# Mutating a minibinder against an Abi family protein

The target is an Abi family protein from Bacillota, possibly a single domain of it.

Target sequence: MKEYKTFNQQLVILRKRGLIVPKDGRPKRFLEQENYYNVINGYKDLFLEKDSSGNLLDPESYLPNAHFNELKALFLFDRELRMLFLKYILIA

Starting minibinder: MRRRRRRRRDEDRAIDEFAEAIEAGIASLQEAFRESGGTRARRRIIARLERIVRRAGRKLARYIKRDPRADRRLLRAEERLLRRIRALQ

Here is the predicted structure of the unmutated complex.
Amino acid sequence: MKEYKTFNQQLVILRKRGLIVPKDGRPKRFLEQENYYNVINGYKDLFLEKDSSGNLLDPESYLPNAHFNELKALFLFDRELRMLFLKYILIA
Amino acid sequence: MRRRRRRRRDEDRAIDEFAEAIEAGIASLQEAFRESGGTRARRRIIARLERIVRRAGRKLARYIKRDPRADRRLLRAEERLLRRIRALQ
């Protein structure tokens, strides 16, 4: 079993990897309400630096100026469309 | 007659909610881009949004099932939204 991390520890890791994470408490509250995996791991590939061969760096590093609110916006965008599909459109 | 009017209202509402959801997402992303000061991920994000919008549009087109008026309305909405997404660059 891997070590459990608090939401604060997860935010520290994100910042160390180069993600701009506001310090106003909103990122922590958002991760508490949502599944960290769905928010961060579901979209982070778009924001991660890659080497000349197209491989992710190890350890992972975010592109310059990558921002938590960009990932959040993508997550919310995708969720809103999924909710629309549940309401009107057949689930694939 | 009442069935046709209700179905037409449902189709119009679905198209409107599709456009509203995407416009809200565009607005949120514009704000995030302003806060980031020009992330290098922007091009990748825009390409992902275009794919999501096109996929959602195809699913919605299947819901409206050969209603030419609704299909034209959806096509116009999708084209407008894709233009706005491309303008985020």
């Amino acid at each position: 079993m891997k070590e459990y991390k608090t939401f604060n520890q997860q935010l520290v890791i994100l910042r160390k990897r180069g993600l701009i994470v506001p310090k106003d408490g909103r990122p922590k509250r958002f991760l508490e309400q949502e599944n960290y995996y769905n928010v961060i791991n579901g979209y982070k590939d778009l924001f991660l630096e890659k080497d000349s061969s197209g491989n992710l760096l190890d350890p992972e590093s975010y592109l310059p100026n990558a921002h938590f609110n960009e990932l959040k916006a993508l997550f919310l965008f995708d969720r809103e469309l999924r909710m629309l599909f549940l309401k009107y459109i057949l689930i694939a | 007659m009442r069935r046709r009017r209700r179905r037409r209202r449902d189709e119009d509402r679905a198209i409107d909610e599709f456009a509203e959801a995407i416009e809200a997402g565009i607005a949120s992303l514009q704000e995030a881009f302003r806060e980031s000061g020009g992330t290098r991920a922007r091009r990748r994000i825009i390409a992902r949004l275009e794919r999501i919008v096109r996929r959602a549009g195809r699913k919605l087109a299947r819901y409206i099932k050969r209603d030419p008026r609704a299909d034209r309305r959806l096509l116009r909405a999708e084209e407008r939204l894709l233009r706005r997404i491309r303008a985020l660059q």

Each variant's structure and change in binding come from a computed prediction of its interface, not from measurement.

## Variant 1: Arg13Val

Arg13Val is predicted to have no effect on binding. Arg13, in the binder's first helix, lies against target Tyr88, while the shorter valine only grazes that ring. The arginine's length and charge therefore seem dispensable. The starting design remains the best design so far.

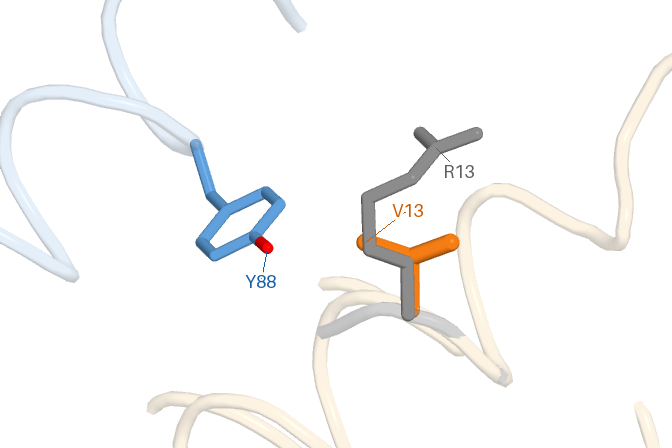
Arg13Val beside target Tyr88, with the old side chain in gray, the new one in orange and the target's residues in blue. Each close-up shows one of several predicted models, with close polar atoms joined by dashes; the text counts only contacts that most of the models share.

## Variant 2: Ala14Gly, Arg44Lys and Ile52Leu

This variant carries Ala14Gly, Arg44Lys and Ile52Leu, and the predicted verdict is an equivalent binder. Gly14 trades alanine's contact with target Tyr88 for a backbone hydrogen bond to it. In the second helix, Lys44 gives up arginine's hydrogen bonds to the backbone of target Leu46 and Leu48, yet stays near the like-charged target Lys50. Leu52 keeps target Phe77 and adds Asp78. Gains and losses may cancel, and none of the mutations is kept.

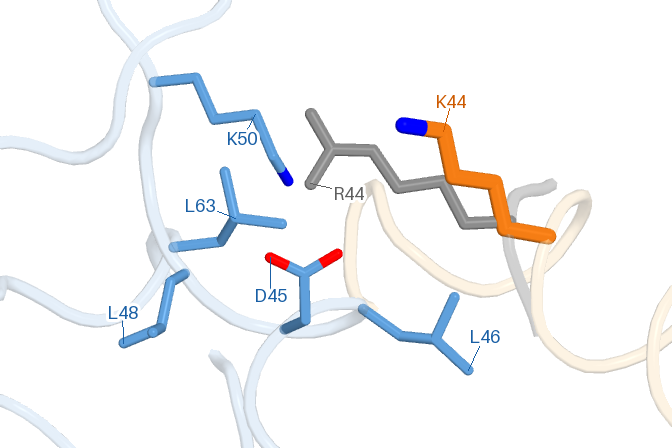
Arg44Lys with target Asp45, Leu46, Leu48, Lys50 and Leu63.

## Variant 3: Ile22Phe

Carrying Ile22Phe, the binder is predicted to underperform the best design so far. Ile22, in the first helix, touches both Phe77 and Leu81 of the target, whereas phenylalanine meets only Phe77. A rigid aromatic ring may be too bulky to let the helix settle here, even against a hydrophobic surface. The mutation is dropped.

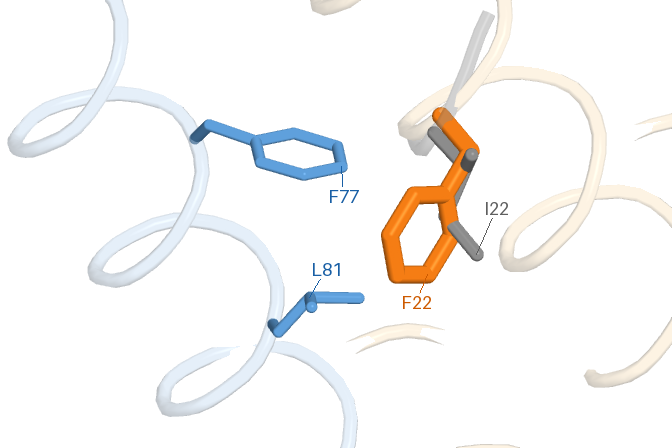
Ile22Phe with target Phe77 and Leu81.

## Variant 4: Glu17Met, Ala32Ser and Phe33His

I read the prediction for Glu17Met, Ala32Ser and Phe33His as a large loss for binding. Binder Glu17 forms a salt bridge with target Lys87 and a hydrogen bond with Tyr88. Methionine can make neither and rests against target Leu84 instead. Ser32 preserves alanine's contacts with target Asn69 and Glu70. His33 adds a hydrogen bond to that same glutamate, but binder Ser36 loses its own. Removing Glu17's polar pairing is a plausible cause, although it is not tested alone. The set is discarded.

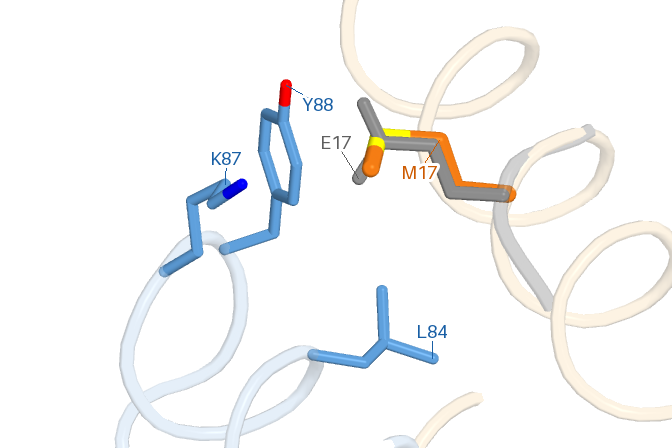
Glu17Met with target Leu84, Lys87 and Tyr88.

## Variant 5: Leu60Ile

Were the binder to take on Leu60Ile, no change in binding would be expected. Leu60, in the second helix, only brushes target Ile89, and isoleucine settles against target Phe85. Swapping these similar hydrophobic side chains seems to move a contact without adding much, so leucine stays.

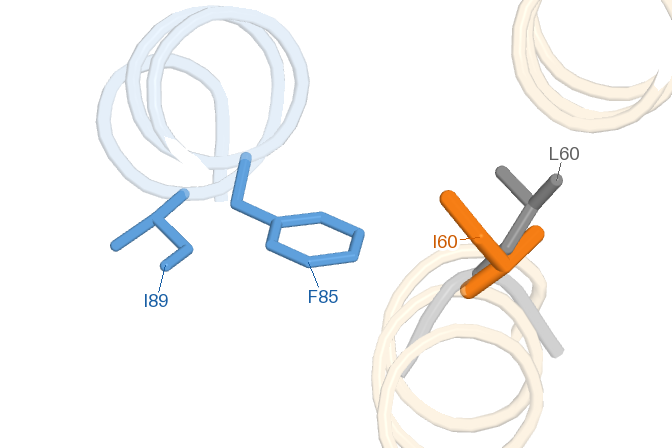
Leu60Ile with target Phe85 and Ile89.

## Variant 6: Lys59Arg

Lys59Arg leaves predicted binding about the same. Either side chain lies along target Phe85 from the binder's second helix. Both offer a hydrocarbon stem with a positive tip, which probably makes them interchangeable beside this ring. Lysine is retained.

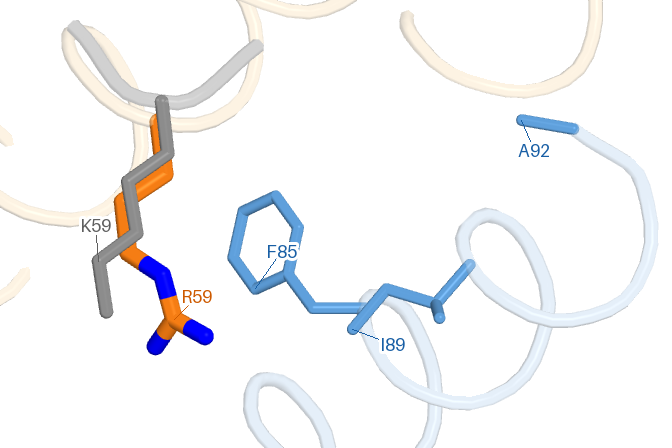
Lys59Arg with target Phe85, Ile89 and Ala92.

## Variant 7: Gly25Asn, Ala32Gly and Arg44Tyr

For Gly25Asn, Ala32Gly and Arg44Tyr, the computed verdict is a severely impaired binder. The variant cannot be placed reliably on the target, so only the old contacts offer clues. Binder Gly25 sits just within reach of target Phe77, where asparagine might not fit. Glycine at 32 removes the methyl group facing target Asn69 and Glu70 and may loosen the helix. Tyrosine at 44 is unlikely to reproduce arginine's hydrogen bonds, though lysine lost them at no evident cost, so its bulk may matter more. None is kept.

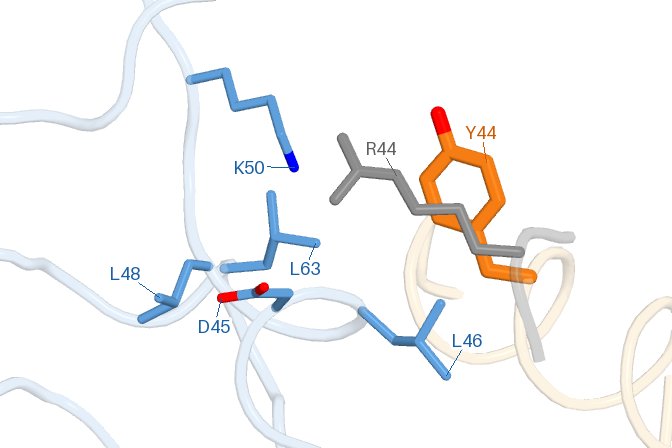
Arg44Tyr with target Asp45, Leu46, Leu48, Lys50 and Leu63.

## Variant 8: Glu35Gln, Thr39Arg and Ile45Val

With Glu35Gln, Thr39Arg and Ile45Val, the binder is predicted to match the best design so far. Gln35 retains the hydrogen bond to target Asn69 but leaves His67. Arg39 finds no lasting partner, where threonine touched target Asn65 and Glu70. Val45 still reaches target Phe47 and Leu74, suggesting that a smaller branched side chain suffices. The design stays as it is.

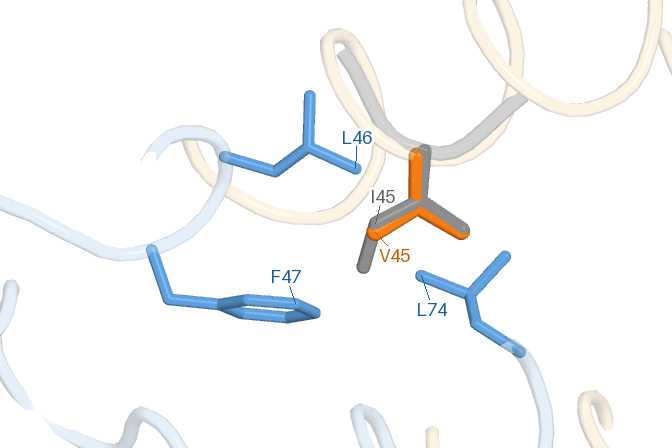
Ile45Val with target Leu46, Phe47 and Leu74.

## Variant 9: Gly37Asp, Ile45Val and Leu60Arg

As I see it, Gly37Asp, Ile45Val and Leu60Arg amount to a heavy predicted loss for binding. No dependable arrangement of the complex emerges. Val45 was tolerated in the previous variant, which points toward the other mutations. Gly37 lies in a binder loop near target Asn65, and that turn may need glycine's flexibility. Arg60 would bring a charge close to the hydrophobic target residues Phe85 and Ile89. The set is rejected.

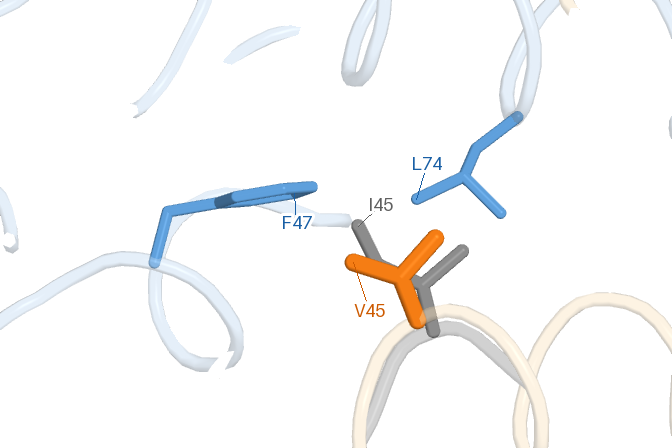
Ile45Val with target Phe47 and Leu74.

## Variant 10: Glu17Met, Arg40Met and Arg48Ile

Adopting Glu17Met, Arg40Met and Arg48Ile would bring a large predicted loss of binding. The binder's position is again too uncertain to read new contacts. Before mutation, binder Arg40 lies against target Leu63 and binder Arg48 against target Leu46. Both variants containing Glu17Met fare very poorly, which strengthens the suspicion that the pairing with target Lys87 and Tyr88 matters, without proving it. Nothing is carried forward.

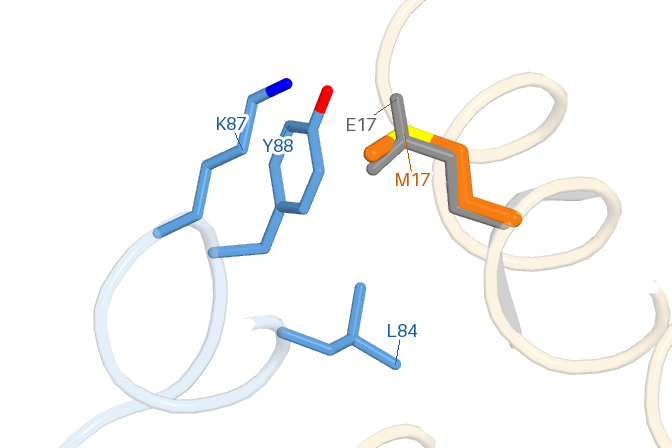
Glu17Met with target Leu84, Lys87 and Tyr88, the variant overlaid on the earlier design's pose.

## Variant 11: Ile22Ser, Ala41Val and Leu75Arg

Ile22Ser, Ala41Val and Leu75Arg together improve predicted binding. Ala41, early in the second helix, touches only target Phe47, while valine also reaches Leu63 and Ala66. Binder Arg44 joins it against target Leu63. Ser22 keeps target Phe77 and lets go of Leu81, so that contact is apparently not essential. Position 75, in the third helix, has no stable target contact before or after.

Better filling of the hydrophobic patch around Val41 is an attractive explanation, but the credit belongs to the combination. This becomes the best design so far, and all three mutations carry forward.

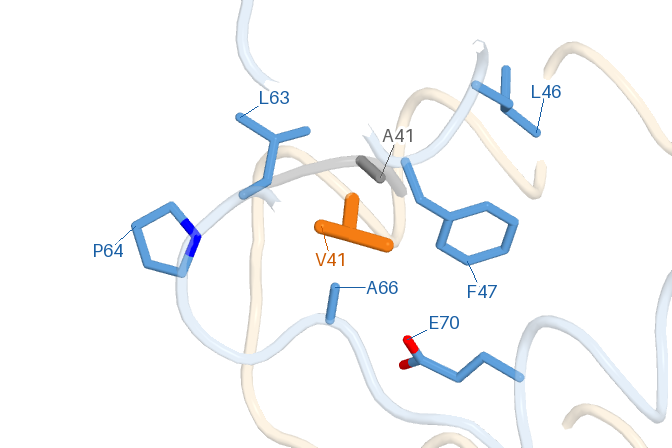
Ala41Val with target Leu46, Phe47, Leu63, Pro64, Ala66 and Glu70.

## Variant 12: Phe18Lys, Ser22Ala and Leu60Ile

The predicted verdict on Phe18Lys, Ser22Ala and Leu60Ile is a greatly impaired binder. The binder shifts on the target. Phe18 lightly touches target Leu81 and Leu84, but lysine meets Met83 instead. Position 22 moves from target Phe77 to Glu80 and Leu84, while Ile60 rests against target Phe85. Binder Glu17 loses its bonds to target Lys87 and Tyr88.

Leu60Ile was neutral alone, so a reasonable guess is that a charge in place of hydrophobic Phe18 displaces the first helix. These mutations are dropped.

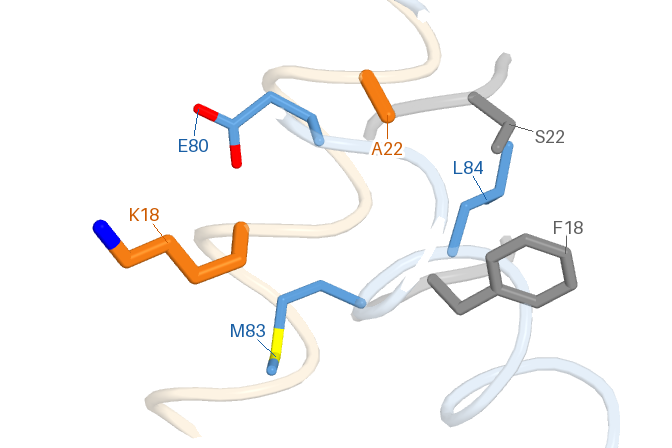
Ser22Ala and Phe18Lys with target Glu80, Met83 and Leu84, the old binder overlaid on the new pose.

## Variant 13: Leu29Thr

Carrying Leu29Thr, the binder is predicted to outperform the best design so far. Leu29, in the first helix, sits against target Ala73, which the smaller threonine hardly reaches. Elsewhere, binder Glu35 gains contact with target His67, and binder Ser22 leaves target Phe77. The contacts do not clearly explain the gain, though less bulk may let the helix seat more comfortably. Thr29 joins the best design so far.

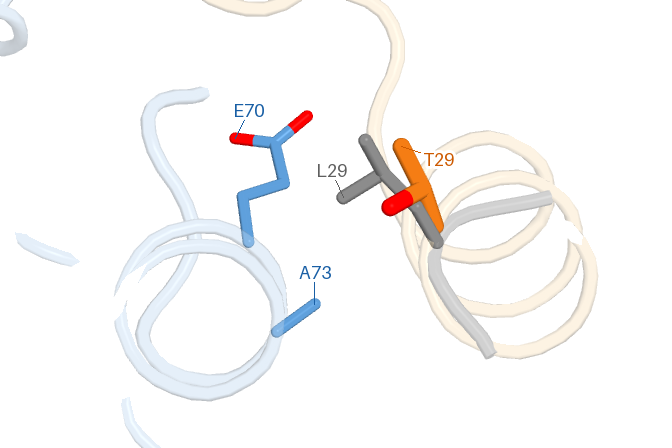
Leu29Thr with target Glu70 and Ala73.

## Variant 14: Gly38Asn, Arg40Ile and Ile45Val

To my eye, Gly38Asn, Arg40Ile and Ile45Val are a predicted non-event for binding. In the binder's loop, Asn38 adds a hydrogen bond to the backbone of target Pro64, which glycine only skims. Ile40 keeps arginine's contact with target Leu63, suggesting that the charge is unnecessary there. Val45 holds target Phe47 but loses Glu70. The new hydrogen bond brings no net benefit, perhaps because it only replaces bonds to water. The mutations are not kept.

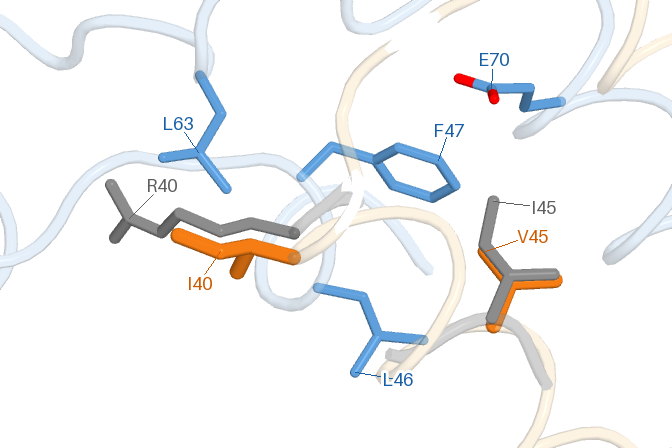
Ile45Val and Arg40Ile with target Leu46, Phe47, Leu63 and Glu70.

## Variant 15: Tyr63Phe

Were the binder to adopt Tyr63Phe, predicted binding would stay much the same. Both rings, late in the second helix, lie against target Tyr88 and Ala92. The ring seems to supply the contact, with the hydroxyl adding little. Tyrosine stays.

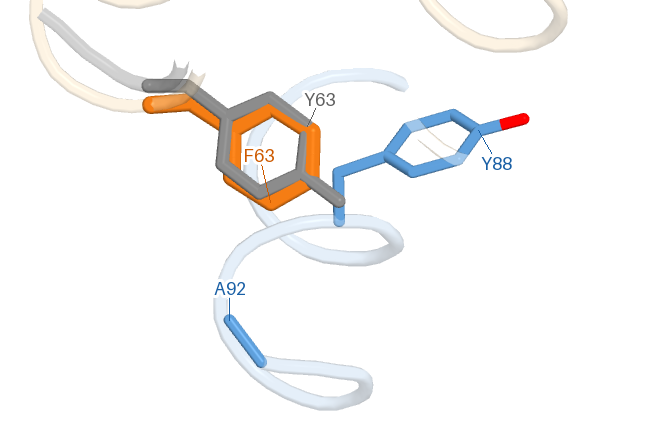
Tyr63Phe with target Tyr88 and Ala92.

## Variant 16: Ala14Phe, Glu35Asp and Val53Asp

Ala14Phe, Glu35Asp and Val53Asp have no clear effect on predicted binding. Phe14 extends alanine's contact with target Tyr88 to Leu84 and Phe85. Asp35 keeps the hydrogen bond to target Asn69 but loses His67. Asp53 still touches target Phe77, although a carboxylate is usually a poor partner for a nonpolar face. That cost may offset a gain from Phe14, or neither may matter much. The set is not adopted.

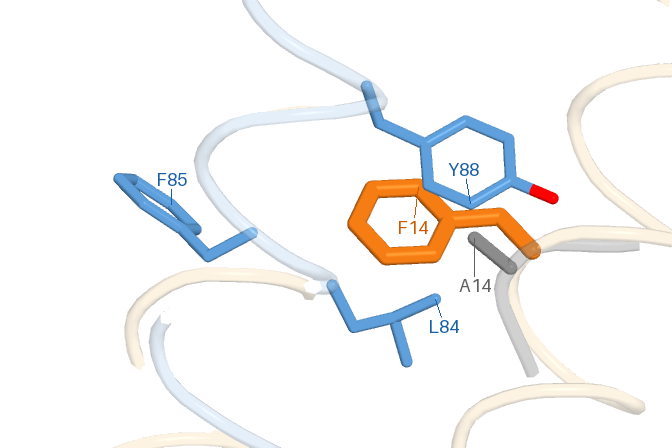
Ala14Phe with target Leu84, Phe85 and Tyr88.

## Variant 17: Ser36Gly

For Ser36Gly, the computed verdict is an equivalent binder. Removing this loop side chain removes its hydrogen bond to target Glu70. The backbone of binder Gly37 then bonds to target Glu70 and to the backbone of Asn65, which probably compensates. Serine is retained.

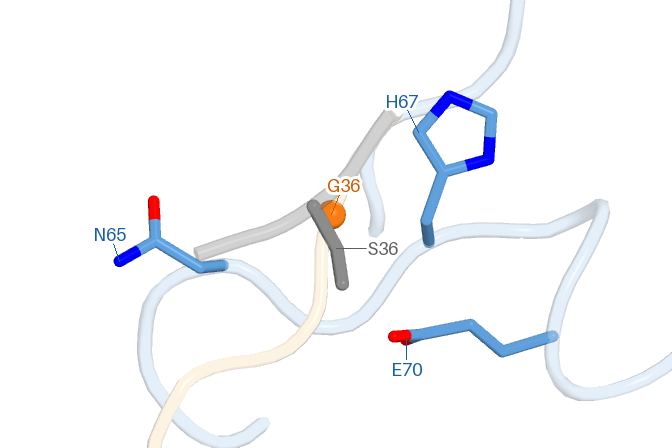
Ser36Gly with target Asn65, His67 and Glu70.

## The overall best design

Variant 13 is the best overall, combining Ile22Ser, Leu29Thr, Ala41Val and Leu75Arg. It is predicted to bind better than the starting design, and its interface is modelled with confidence.

Final sequence: MRRRRRRRRDEDRAIDEFAEASEAGIASTQEAFRESGGTRVRRRIIARLERIVRRAGRKLARYIKRDPRADRRLRRAEERLLRRIRALQ

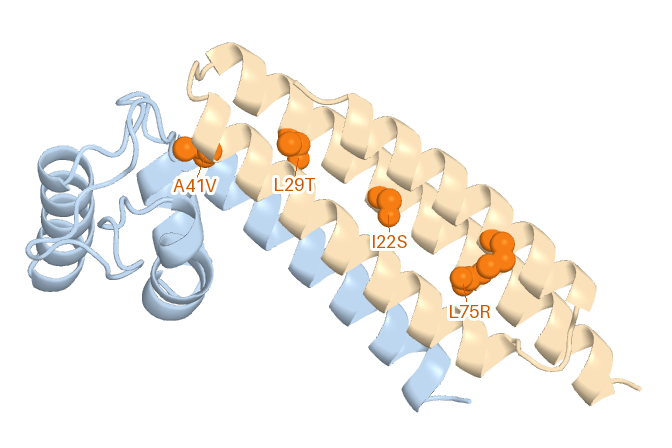
The final complex, with the target in pale blue, the binder in pale orange and the side chains that differ from the start as orange spheres.

## What this target wants from a binder

The predictions favor a second helix that covers the target's hydrophobic surface. Branched nonpolar side chains at binder positions 41 and 45 suit the patch around target Phe47, with Val41 extending to Leu63 and Ala66. Binder Leu49, Ile52 and Val53 cover target Phe77, while Ala56, Lys59 and Leu60 meet target Phe85. An aromatic ring at binder position 63 suits target Tyr88 and Ala92.

Among polar contacts, the predictions most favor keeping binder Glu17 paired with target Lys87 and Tyr88, since every variant that lost this pairing fared far worse, albeit with other mutations present. Binder position 35 can bond to target Asn69 as glutamate, glutamine or aspartate, and the loop can reach target Glu70 through side chain or backbone.

Along the first helix, the predictions favor modest side chains, with threonine over leucine at 29 and no phenylalanine at 22. More tentatively, since the evidence comes from combined mutations, they argue against charges at 18, 37 and 60, and against added bulk at 25 or an aromatic ring at 44. Extra contacts alone do not guarantee better predicted binding.